# Nanobody variants against the transcriptional repressor SdpR

The target is the bacterial transcriptional repressor SdpR.

Target sequence: MYFNEALGALADPTRRKILKLLSKRNLSAGEIGRHFDITAPSLSHHLSVLLMAGLVNQSRQGRSLIYSLKPGAIEMVANKLLAIIKEPNK

Starting nanobody, with each chain numbered sequentially: QVQLVESGGGLVQPGGSLRLSCAASGFTVSDYFTIWVRQAPGKGPEWIAYIFLDVSKHRDDSTKGRFTISRDNAKNTLYLQMTSLKPEDTALYYCARLSYEGRSIDYRGPGTQVTVSS

The two are predicted to dock like this:
């Protein structure tokens, strides 16, 4: 039940770029932050939105919080959107 | 100004192959959920394949694994490789971008006609 939240999260270009980074490998907030010219609180907000939407997971690895793309989340969003396209114009 | 322009369609004999291209401008194609859709005469639109981030999926229930979507980020271009074409594949093929907020196609190209006939 994260579809509406996931669409809201995906509407922001910064959050889409974060997801592209995470599709390649898991990253800490610091590692993600190196790709953007934004403040640490702004990045933390973006990551919280992604986490609450169910698009990413976080886990502890030593002293760091590591973010990862949640398995199947992108496909779930895509499948729901494609169901809208399947119906004829009515 | 967002624009999508398809090319590569044409008349082909059954069993033939075509590679469709969709050149995107005004947006970065890898940032969006993008799809190939076809519409045969008298029928509703049918999605064929999509690519979103680095995840792709093909609608194999109708294409039987004969079609492959791909994307070249450097050229900002989406592709559809079609093989083993059948008369049933005759349609207008277009690429489209989905709106996350609107939950619909917000931009599409004019399409490229694919006609499979002997």
């Amino acid at each position: 039940m994260y579809f509406n939240e996931a669409l809201g999260a995906l509407a922001d270009p910064t959050r889409r770029k974060i997801l592209k980074l995470l599709s390649k490998r898991n990253l800490s907030a610091g590692e993600i932050g190196r790709h953007f010219d934004i403040t640490a609180p702004s990045l933390s907000h973006h990551l919280s939105v992604l986490l609450m939407a169910g698009l990413v997971n976080q886990s502890r690895q030593g002293r760091s919080l590591i973010y990862s793309l949640k398995p199947g989340a992108i496909e779930m969003v895509a499948n729901k959107l494609l169901a809208i396209i399947k119906e004829p114009n009515k | 100004q967002v624009q999508l322009v398809e090319s590569g369609g044409g008349l082909v004999q059954p069993g033939g192959s075509l590679r469709l291209s969709c050149a995107a401008s005004g947006f970065t194609v890898s940032d969006y959920f993008t799809i190939w859709v076809r519409q045969a005469p008298g029928k509703g639109p049918e999605w064929i394949a999509y690519i979103f981030l680095d995840v792709s999926k093909h609608r194999d229930d109708s294409t039987k694994g004969r079609f492959t979507i791909s994307r070249d980020n450097a050229k900002n271009t989406l592709y559809l490789q079609m093989t083993s074409l059948k008369p049933e594949d005759t349609a207008l093929y277009y690429c489209a971008r989905l709106s996350y907020e609107g939950r619909s196609i917000d931009y599409r190209g004019p399409g490229t006609q694919v006609t499979v006939s002997s």

All structures and statements about binding here come from computation, not from experiment.

## 1. Phe52→Met + Arg103→Leu

This mutant is predicted to bind far worse than the starting design. Originally, CDR2 residue Phe52 rests against target Leu10 and Ile74, while CDR3 residue Arg103 hydrogen-bonds to target Asn4 and lies along Phe3, Leu7 and Ile84. Leucine cannot form that hydrogen bond, but the mutant has no reliable bound model, and the two effects cannot be separated.

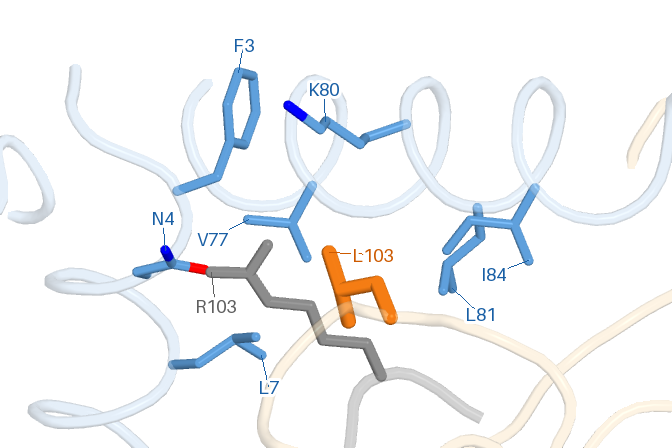
Arg103→Leu near target Phe3, Asn4, Leu7 and Ile84, with the old side chain gray, the new one orange and target residues blue. Throughout, dashed lines are the polar contacts of just the one model drawn; some don't hold up in repeat predictions, and the text doesn't count them.

## 2. Asp31→Trp + Arg103→Thr

These mutations are predicted to weaken binding relative to the start. Asp31, in CDR1, forms a salt bridge with target Lys20 and a backbone hydrogen bond with Arg16. Tryptophan removes the negative charge facing this basic pair, and threonine lacks the reach of Arg103. Either could matter, although the mutant's placement is too uncertain to show new contacts.

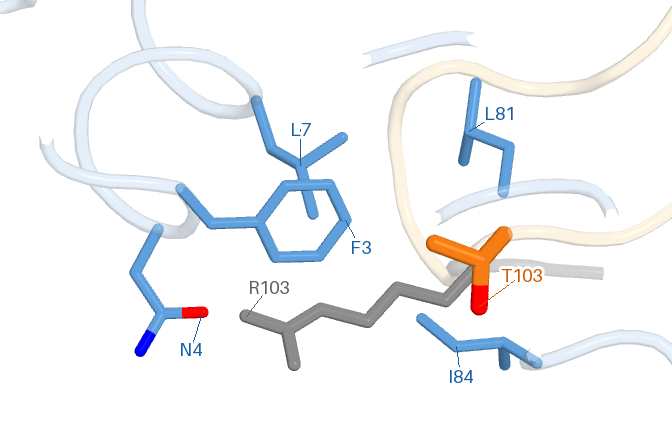
Arg103→Thr beside target Phe3, Asn4, Leu7, Leu81 and Ile84.

## 3. Phe33→Leu

Predicted binding is essentially unchanged by Phe33→Leu, and the starting design is retained. In CDR1, phenylalanine touches target Ala78, Leu81 and Leu82, whereas leucine reaches only Ala78. This nonpolar helix surface apparently tolerates a smaller hydrophobic partner.

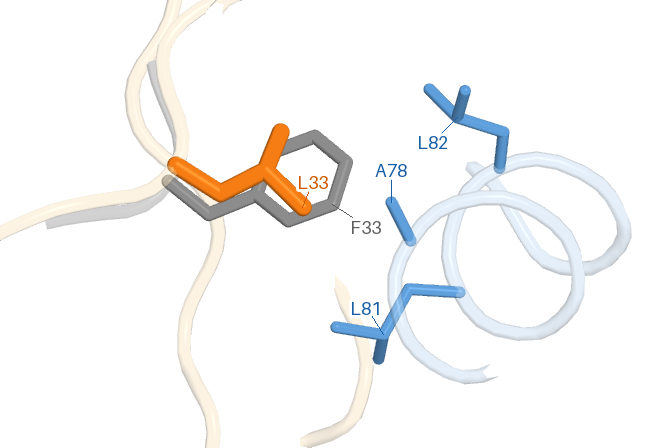
Phe33→Leu facing target Ala78, Leu81 and Leu82.

## 4. Asp54→Phe

Asp54→Phe is predicted to strengthen binding, making this the best design so far. The CDR2 aspartate only hydrogen-bonds to target Ser23, while phenylalanine settles against Leu19, Lys20, Ser23, Leu69 and Ile74. The ring probably covers a largely hydrophobic patch that a short carboxylate leaves unused. Elsewhere, binder Tyr50 gains a hydrogen bond to target Asn79, and binder Asp31 and Phe52 gain packing with target Arg16 and Val77, respectively.

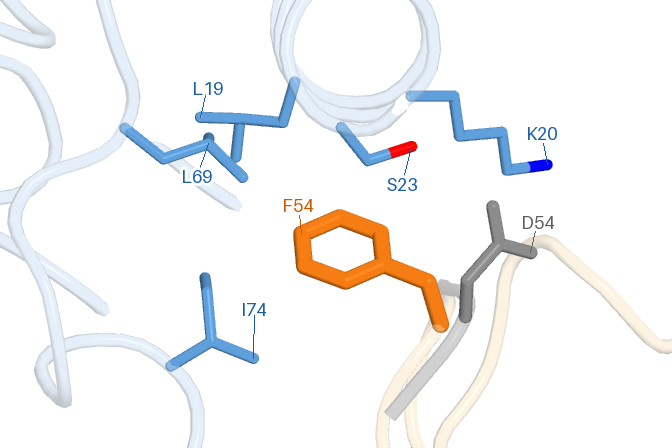
Asp54→Phe among target Leu19, Lys20, Ser23, Leu69 and Ile74.

## 5. Arg103→Val + Ser104→Ile

Added to the Phe54 design, this pair reduces predicted binding. Valine keeps the contact with target Ile84 and picks up Leu81, but loses Leu7 and the hydrogen bond to Asn4. Binder position 104 makes no persistent contact as either serine or isoleucine, so losing the arginine is the likelier cause.

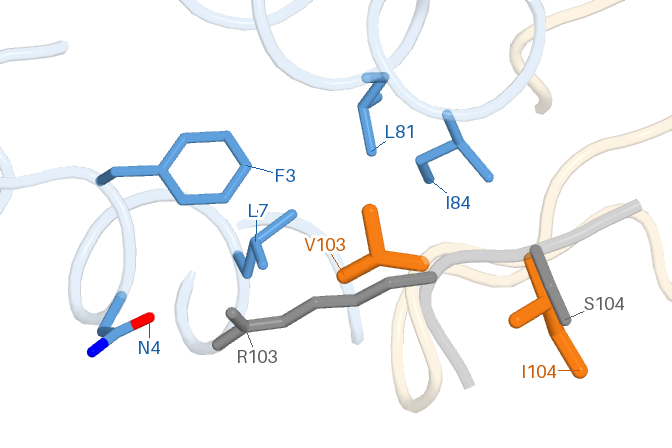
Arg103→Val + Ser104→Ile with target Phe3, Asn4, Leu7, Leu81 and Ile84.

## 6. His58→Val

With His58→Val, predicted binding stays about level, and the mutation is not kept at this step. Neither side chain engages the target steadily from this CDR2 position. Other contacts shift with no evident net effect: binder Phe33 gains target Leu82, for example, while binder Tyr50 loses its hydrogen bond to target Asn79.

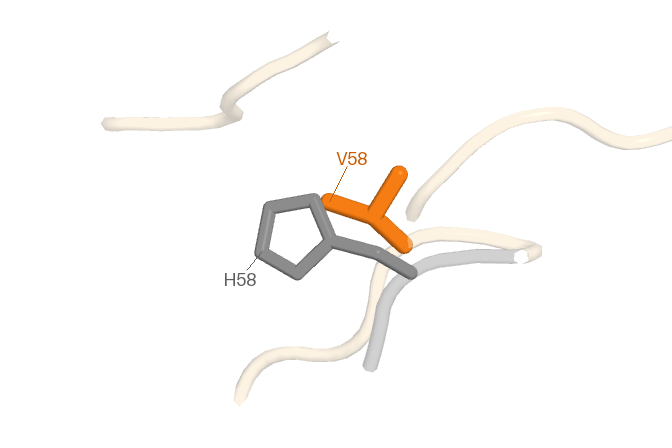
His58→Val, with no target residue near enough to be drawn.

## 7. Phe54→Glu + Tyr100→Lys

Predicted binding is sharply reduced by these two mutations. Glutamate replaces the ring covering the target's Leu19, Leu69 and Ile74 patch, and lysine replaces a CDR3 tyrosine that lies against target Leu10, Ala11 and Arg16. Charged groups plausibly suit these mostly nonpolar sites poorly, and Arg16 may repel the lysine, but no dependable model of the complex confirms this.

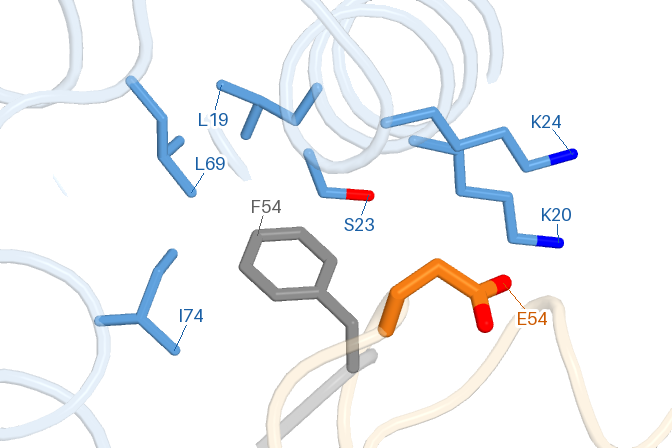
Phe54→Glu near target Leu19, Lys20, Ser23, Lys24, Leu69 and Ile74.

## 8. Asp31→Phe + Ser104→Leu

This combination is predicted to bind much worse than the best design so far. Phe31 only grazes target Arg16 and Lys20, giving up the aspartate's backbone hydrogen bond and salt bridge. Leu104 gains a contact with target Asn89, while binder Lys57 loses its hydrogen bond to target Asn79. The lost polar interactions seem to outweigh the added packing.

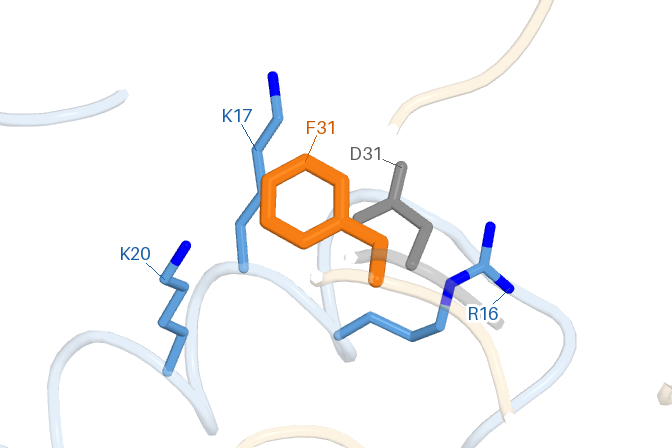
Asp31→Phe opposite target Arg16, Lys17 and Lys20.

## 9. Phe52→Asp + Arg103→Ala

Together these mutations are predicted to weaken binding greatly. In the best design so far, Phe52 sits among target Leu10, Ile74, Val77, Ala78 and Leu81, where burying a carboxylate would probably be costly. Alanine also removes the side chain that reaches target Asn4. These inferences rest on the old contacts, because the mutant cannot be positioned reliably.

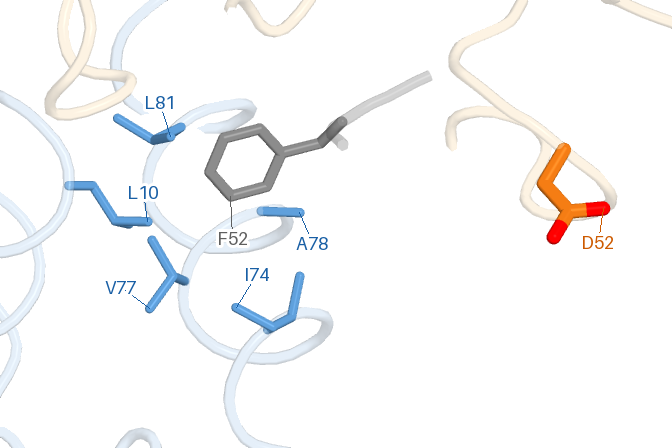
Phe52→Asp overlaid on the earlier design's pose, with target Leu10, Ile74, Val77, Ala78 and Leu81.

## 10. Lys57→Leu + Asp106→Gly

Predicted binding falls steeply with this pair. Lys57, in CDR2, hydrogen-bonds to target Asn79, which leucine merely brushes, and binder Phe52 loses touch with target Val77 and Leu81. Position 106 has no lasting target contact before or after. Glycine there might loosen CDR3, but the contacts alone do not explain so large a drop.

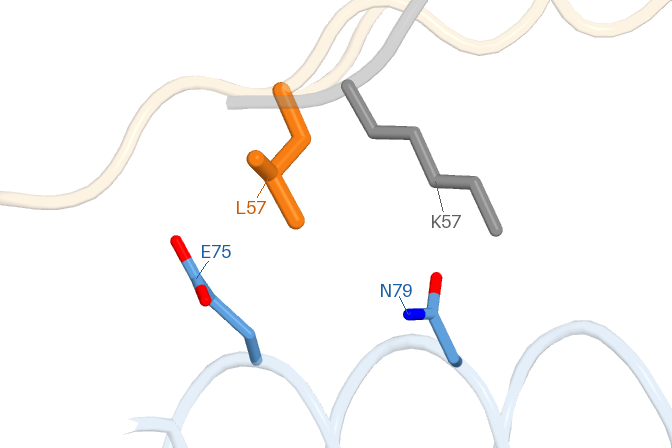
Lys57→Leu next to target Glu75 and Asn79.

## 11. Leu53→Ile

The Leu53→Ile mutant is predicted to bind worse. Leucine in this CDR2 position leans on target Arg16, whereas isoleucine makes only glancing contact with Leu10 and Lys20. Binder Tyr100 also loses target Ala11. Since the two side chains are isomers, shape is the likely issue, with branching next to the backbone fitting less well.

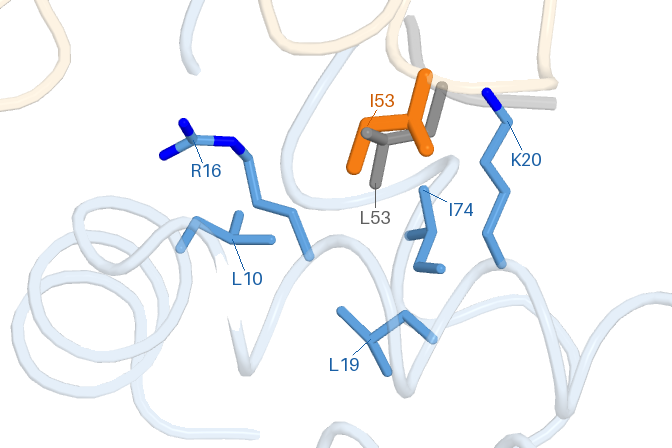
Leu53→Ile amid target Leu10, Arg16, Leu19, Lys20 and Ile74.

## 12. Asp31→Glu + Val55→Asn

These mutations strongly reduce predicted binding. Glutamate preserves the charge facing target Arg16 and Lys20 but holds it farther from the backbone. Asparagine puts a polar amide where CDR2 residue Val55 meets target Ile74 and Glu75. Both could disturb the fit, though there is no trustworthy bound structure to show how.

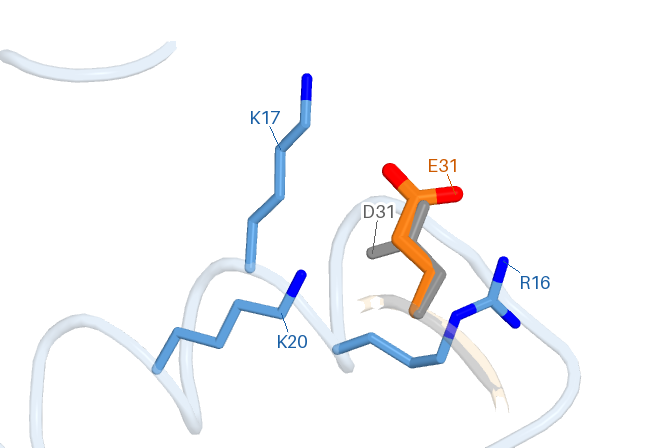
Asp31→Glu superimposed on the earlier design's pose, with target Arg16, Lys17 and Lys20.

## 13. Phe54→Thr

Phe54→Thr is predicted to weaken binding. Threonine scarcely reaches target Ser23 and gives up Leu19, Lys20, Leu69 and Ile74. The contacts that binder Asp31, Tyr50 and Phe52 gain in mutant 4 disappear as well. This single mutation supports the inference that position 54 needs a large hydrophobic side chain, beyond simply being uncharged.

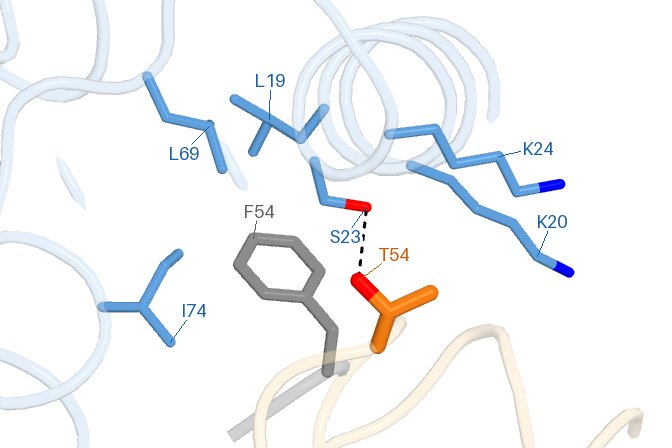
Phe54→Thr alongside target Leu19, Lys20, Ser23, Leu69 and Ile74.

## 14. Phe52→Leu + Gly102→Ser

Predicted binding is improved by this pair, and both mutations join Phe54 in the best design so far. Leu52 keeps target Ile74 and Ala78 but releases Leu10, Val77 and Leu81, while neighboring binder Leu53 gains target Leu19. Position 102 has no stable target contact in either form. The contacts do not readily explain the gain; leucine might let CDR2 settle differently, or serine might stiffen CDR3.

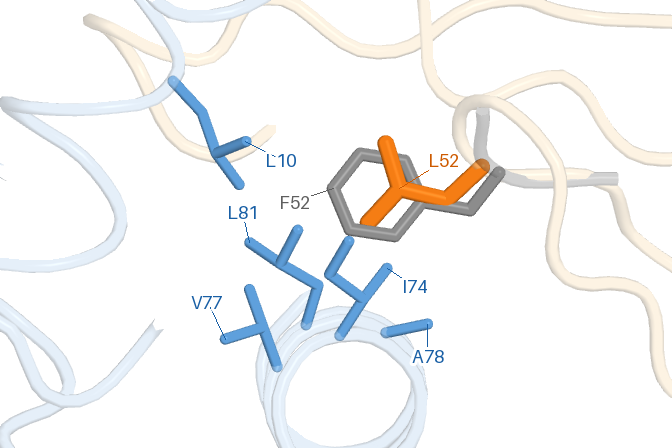
Phe52→Leu with target Leu10, Ile74, Val77, Ala78 and Leu81.

## 15. Phe54→Pro + Arg103→Ala

Against the updated design, this mutant is predicted to bind far worse. Of the target patch under Phe54, proline retains only Ser23. Ala103 loses the hydrogen bond to target Asn4 and just skims Leu7, Leu81 and Ile84, and the bond from binder Tyr50 to target Asn79 also goes. Stripping contacts from CDR2 and CDR3 at once probably accounts for the size of the loss.

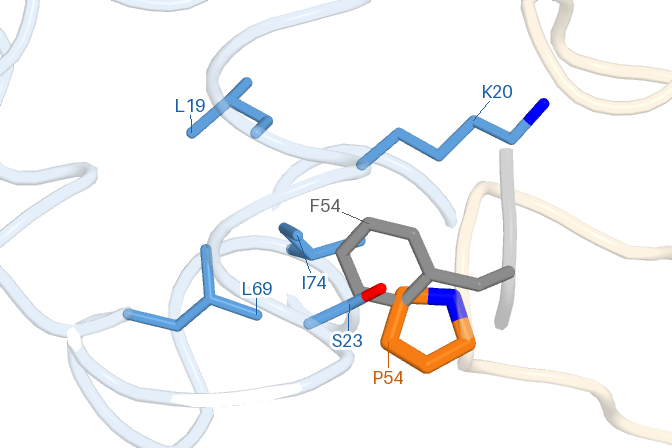
Phe54→Pro near target Leu19, Lys20, Ser23, Leu69 and Ile74.

## 16. Asp31→Glu + Val55→Gly

Predicted binding is reduced with these mutations. Asp31 at this stage forms salt bridges with both target Arg16 and Lys20, but glutamate keeps only Arg16. Glycine forfeits the valine's contacts with target Ile74 and Glu75. The nanobody also shifts on the target, its Leu52 trading Ile74 and Ala78 for Glu75, and either mutation could be responsible.

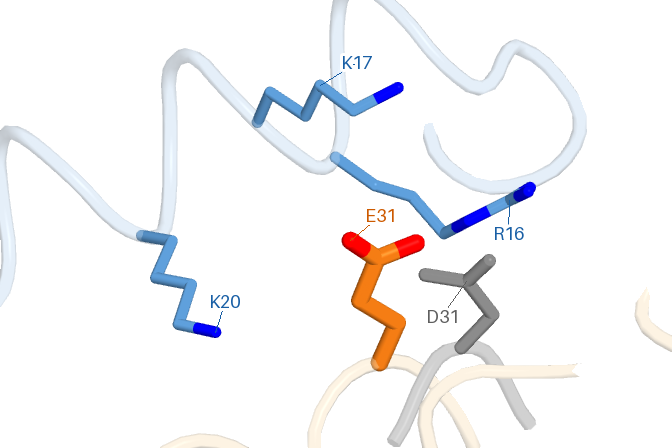
Asp31→Glu facing target Arg16, Lys17 and Lys20.

## 17. Phe33→Leu + His58→Val

This pair is predicted to strengthen binding, and both mutations are carried forward. Leu33 now holds target Ala78, Leu81 and Leu82, just as phenylalanine does, while position 58 remains without steady contact. Binder Ile35 gains target Leu82 and binder Leu53 gains target Ile74, although Tyr50 loses its hydrogen bond to target Asn79.

Each mutation is neutral alone in an earlier design (mutants 3 and 6). The benefit may therefore depend on their pairing or on the presence of Leu52 and Ser102.

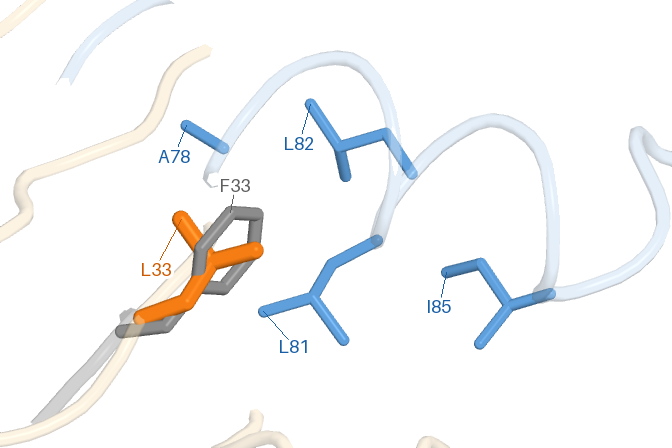
Phe33→Leu beside target Ala78, Leu81, Leu82 and Ile85.

## 18. Val55→Ile + Arg103→Gly

These mutations are predicted to weaken binding severely. Isoleucine preserves the valine's contacts with target Ile74 and Glu75. Glycine, however, loses the hydrogen bond to target Asn4 and keeps only marginal contact with Leu7, Leu81 and Ile84. The missing arginine is the more probable cause, perhaps compounded by a more flexible CDR3.

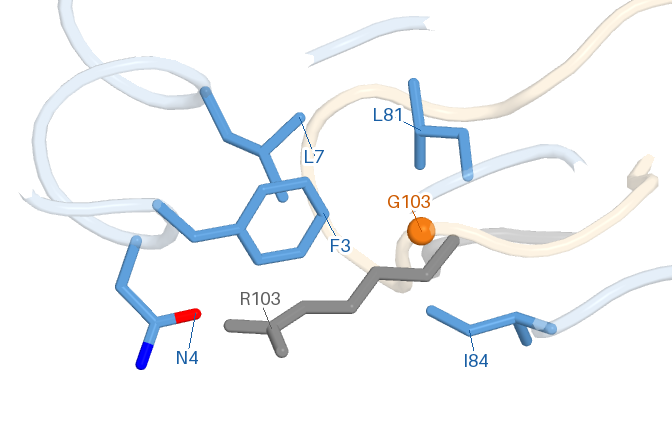
Arg103→Gly with target Phe3, Asn4, Leu7, Leu81 and Ile84.

## The final design and what SdpR favors

The best design overall is mutant 17, which carries Phe33→Leu + Phe52→Leu + Asp54→Phe + His58→Val + Gly102→Ser. It is predicted to bind far better than the start, and its interface is modelled with confidence.

Final sequence: QVQLVESGGGLVQPGGSLRLSCAASGFTVSDYLTIWVRQAPGKGPEWIAYILLFVSKVRDDSTKGRFTISRDNAKNTLYLQMTSLKPEDTALYYCARLSYESRSIDYRGPGTQVTVSS

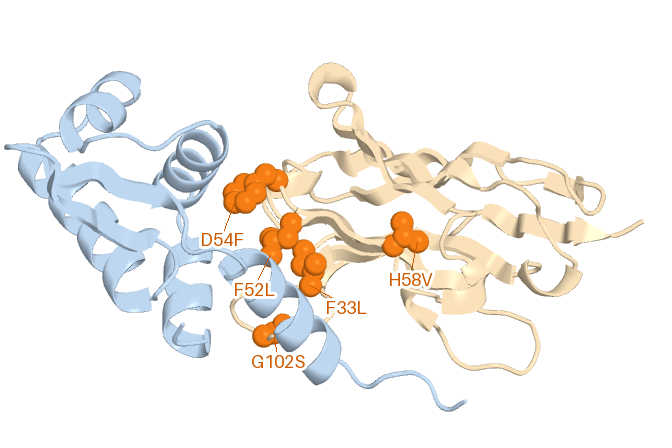
The final complex, with SdpR pale blue, the nanobody pale orange and side chains that differ from the start as orange spheres.

The predictions favor a mostly hydrophobic binding face. The clearest preference is for a large nonpolar side chain at binder position 54, where phenylalanine covers target Leu19, Leu69 and Ile74. Beside it, leucine is preferred to isoleucine at 53, and Leu52 and Val55 also meet target Ile74. Binder Leu33, Ile35, Trp47, Tyr50 and Leu98 cover the target surface formed by Ala78, Leu81, Leu82 and Ile85, while Tyr100 rests on target Leu10 and Ala11. Leucine suffices at 33 and 52, so aromatic bulk is not needed everywhere.

The predictions also favor keeping the polar contacts around this face. Binder Asp31 pairs with target Arg16 and Lys20, supported by a hydrogen bond from binder Ser30 to Lys20. Binder Arg103 combines a polar tip for target Asn4 with a long stem for Leu7 and Ile84. Every mutant that replaces Asp31 or Arg103 is predicted to bind worse, although each carries a second mutation.

The models argue against small or polar residues at 54. Less directly, through paired mutations, they also disfavor charges at 52 or 100, asparagine or glycine at 55, a longer or uncharged side chain at 31, a shorter one at 103, and replacing Lys57 and Asp106 together.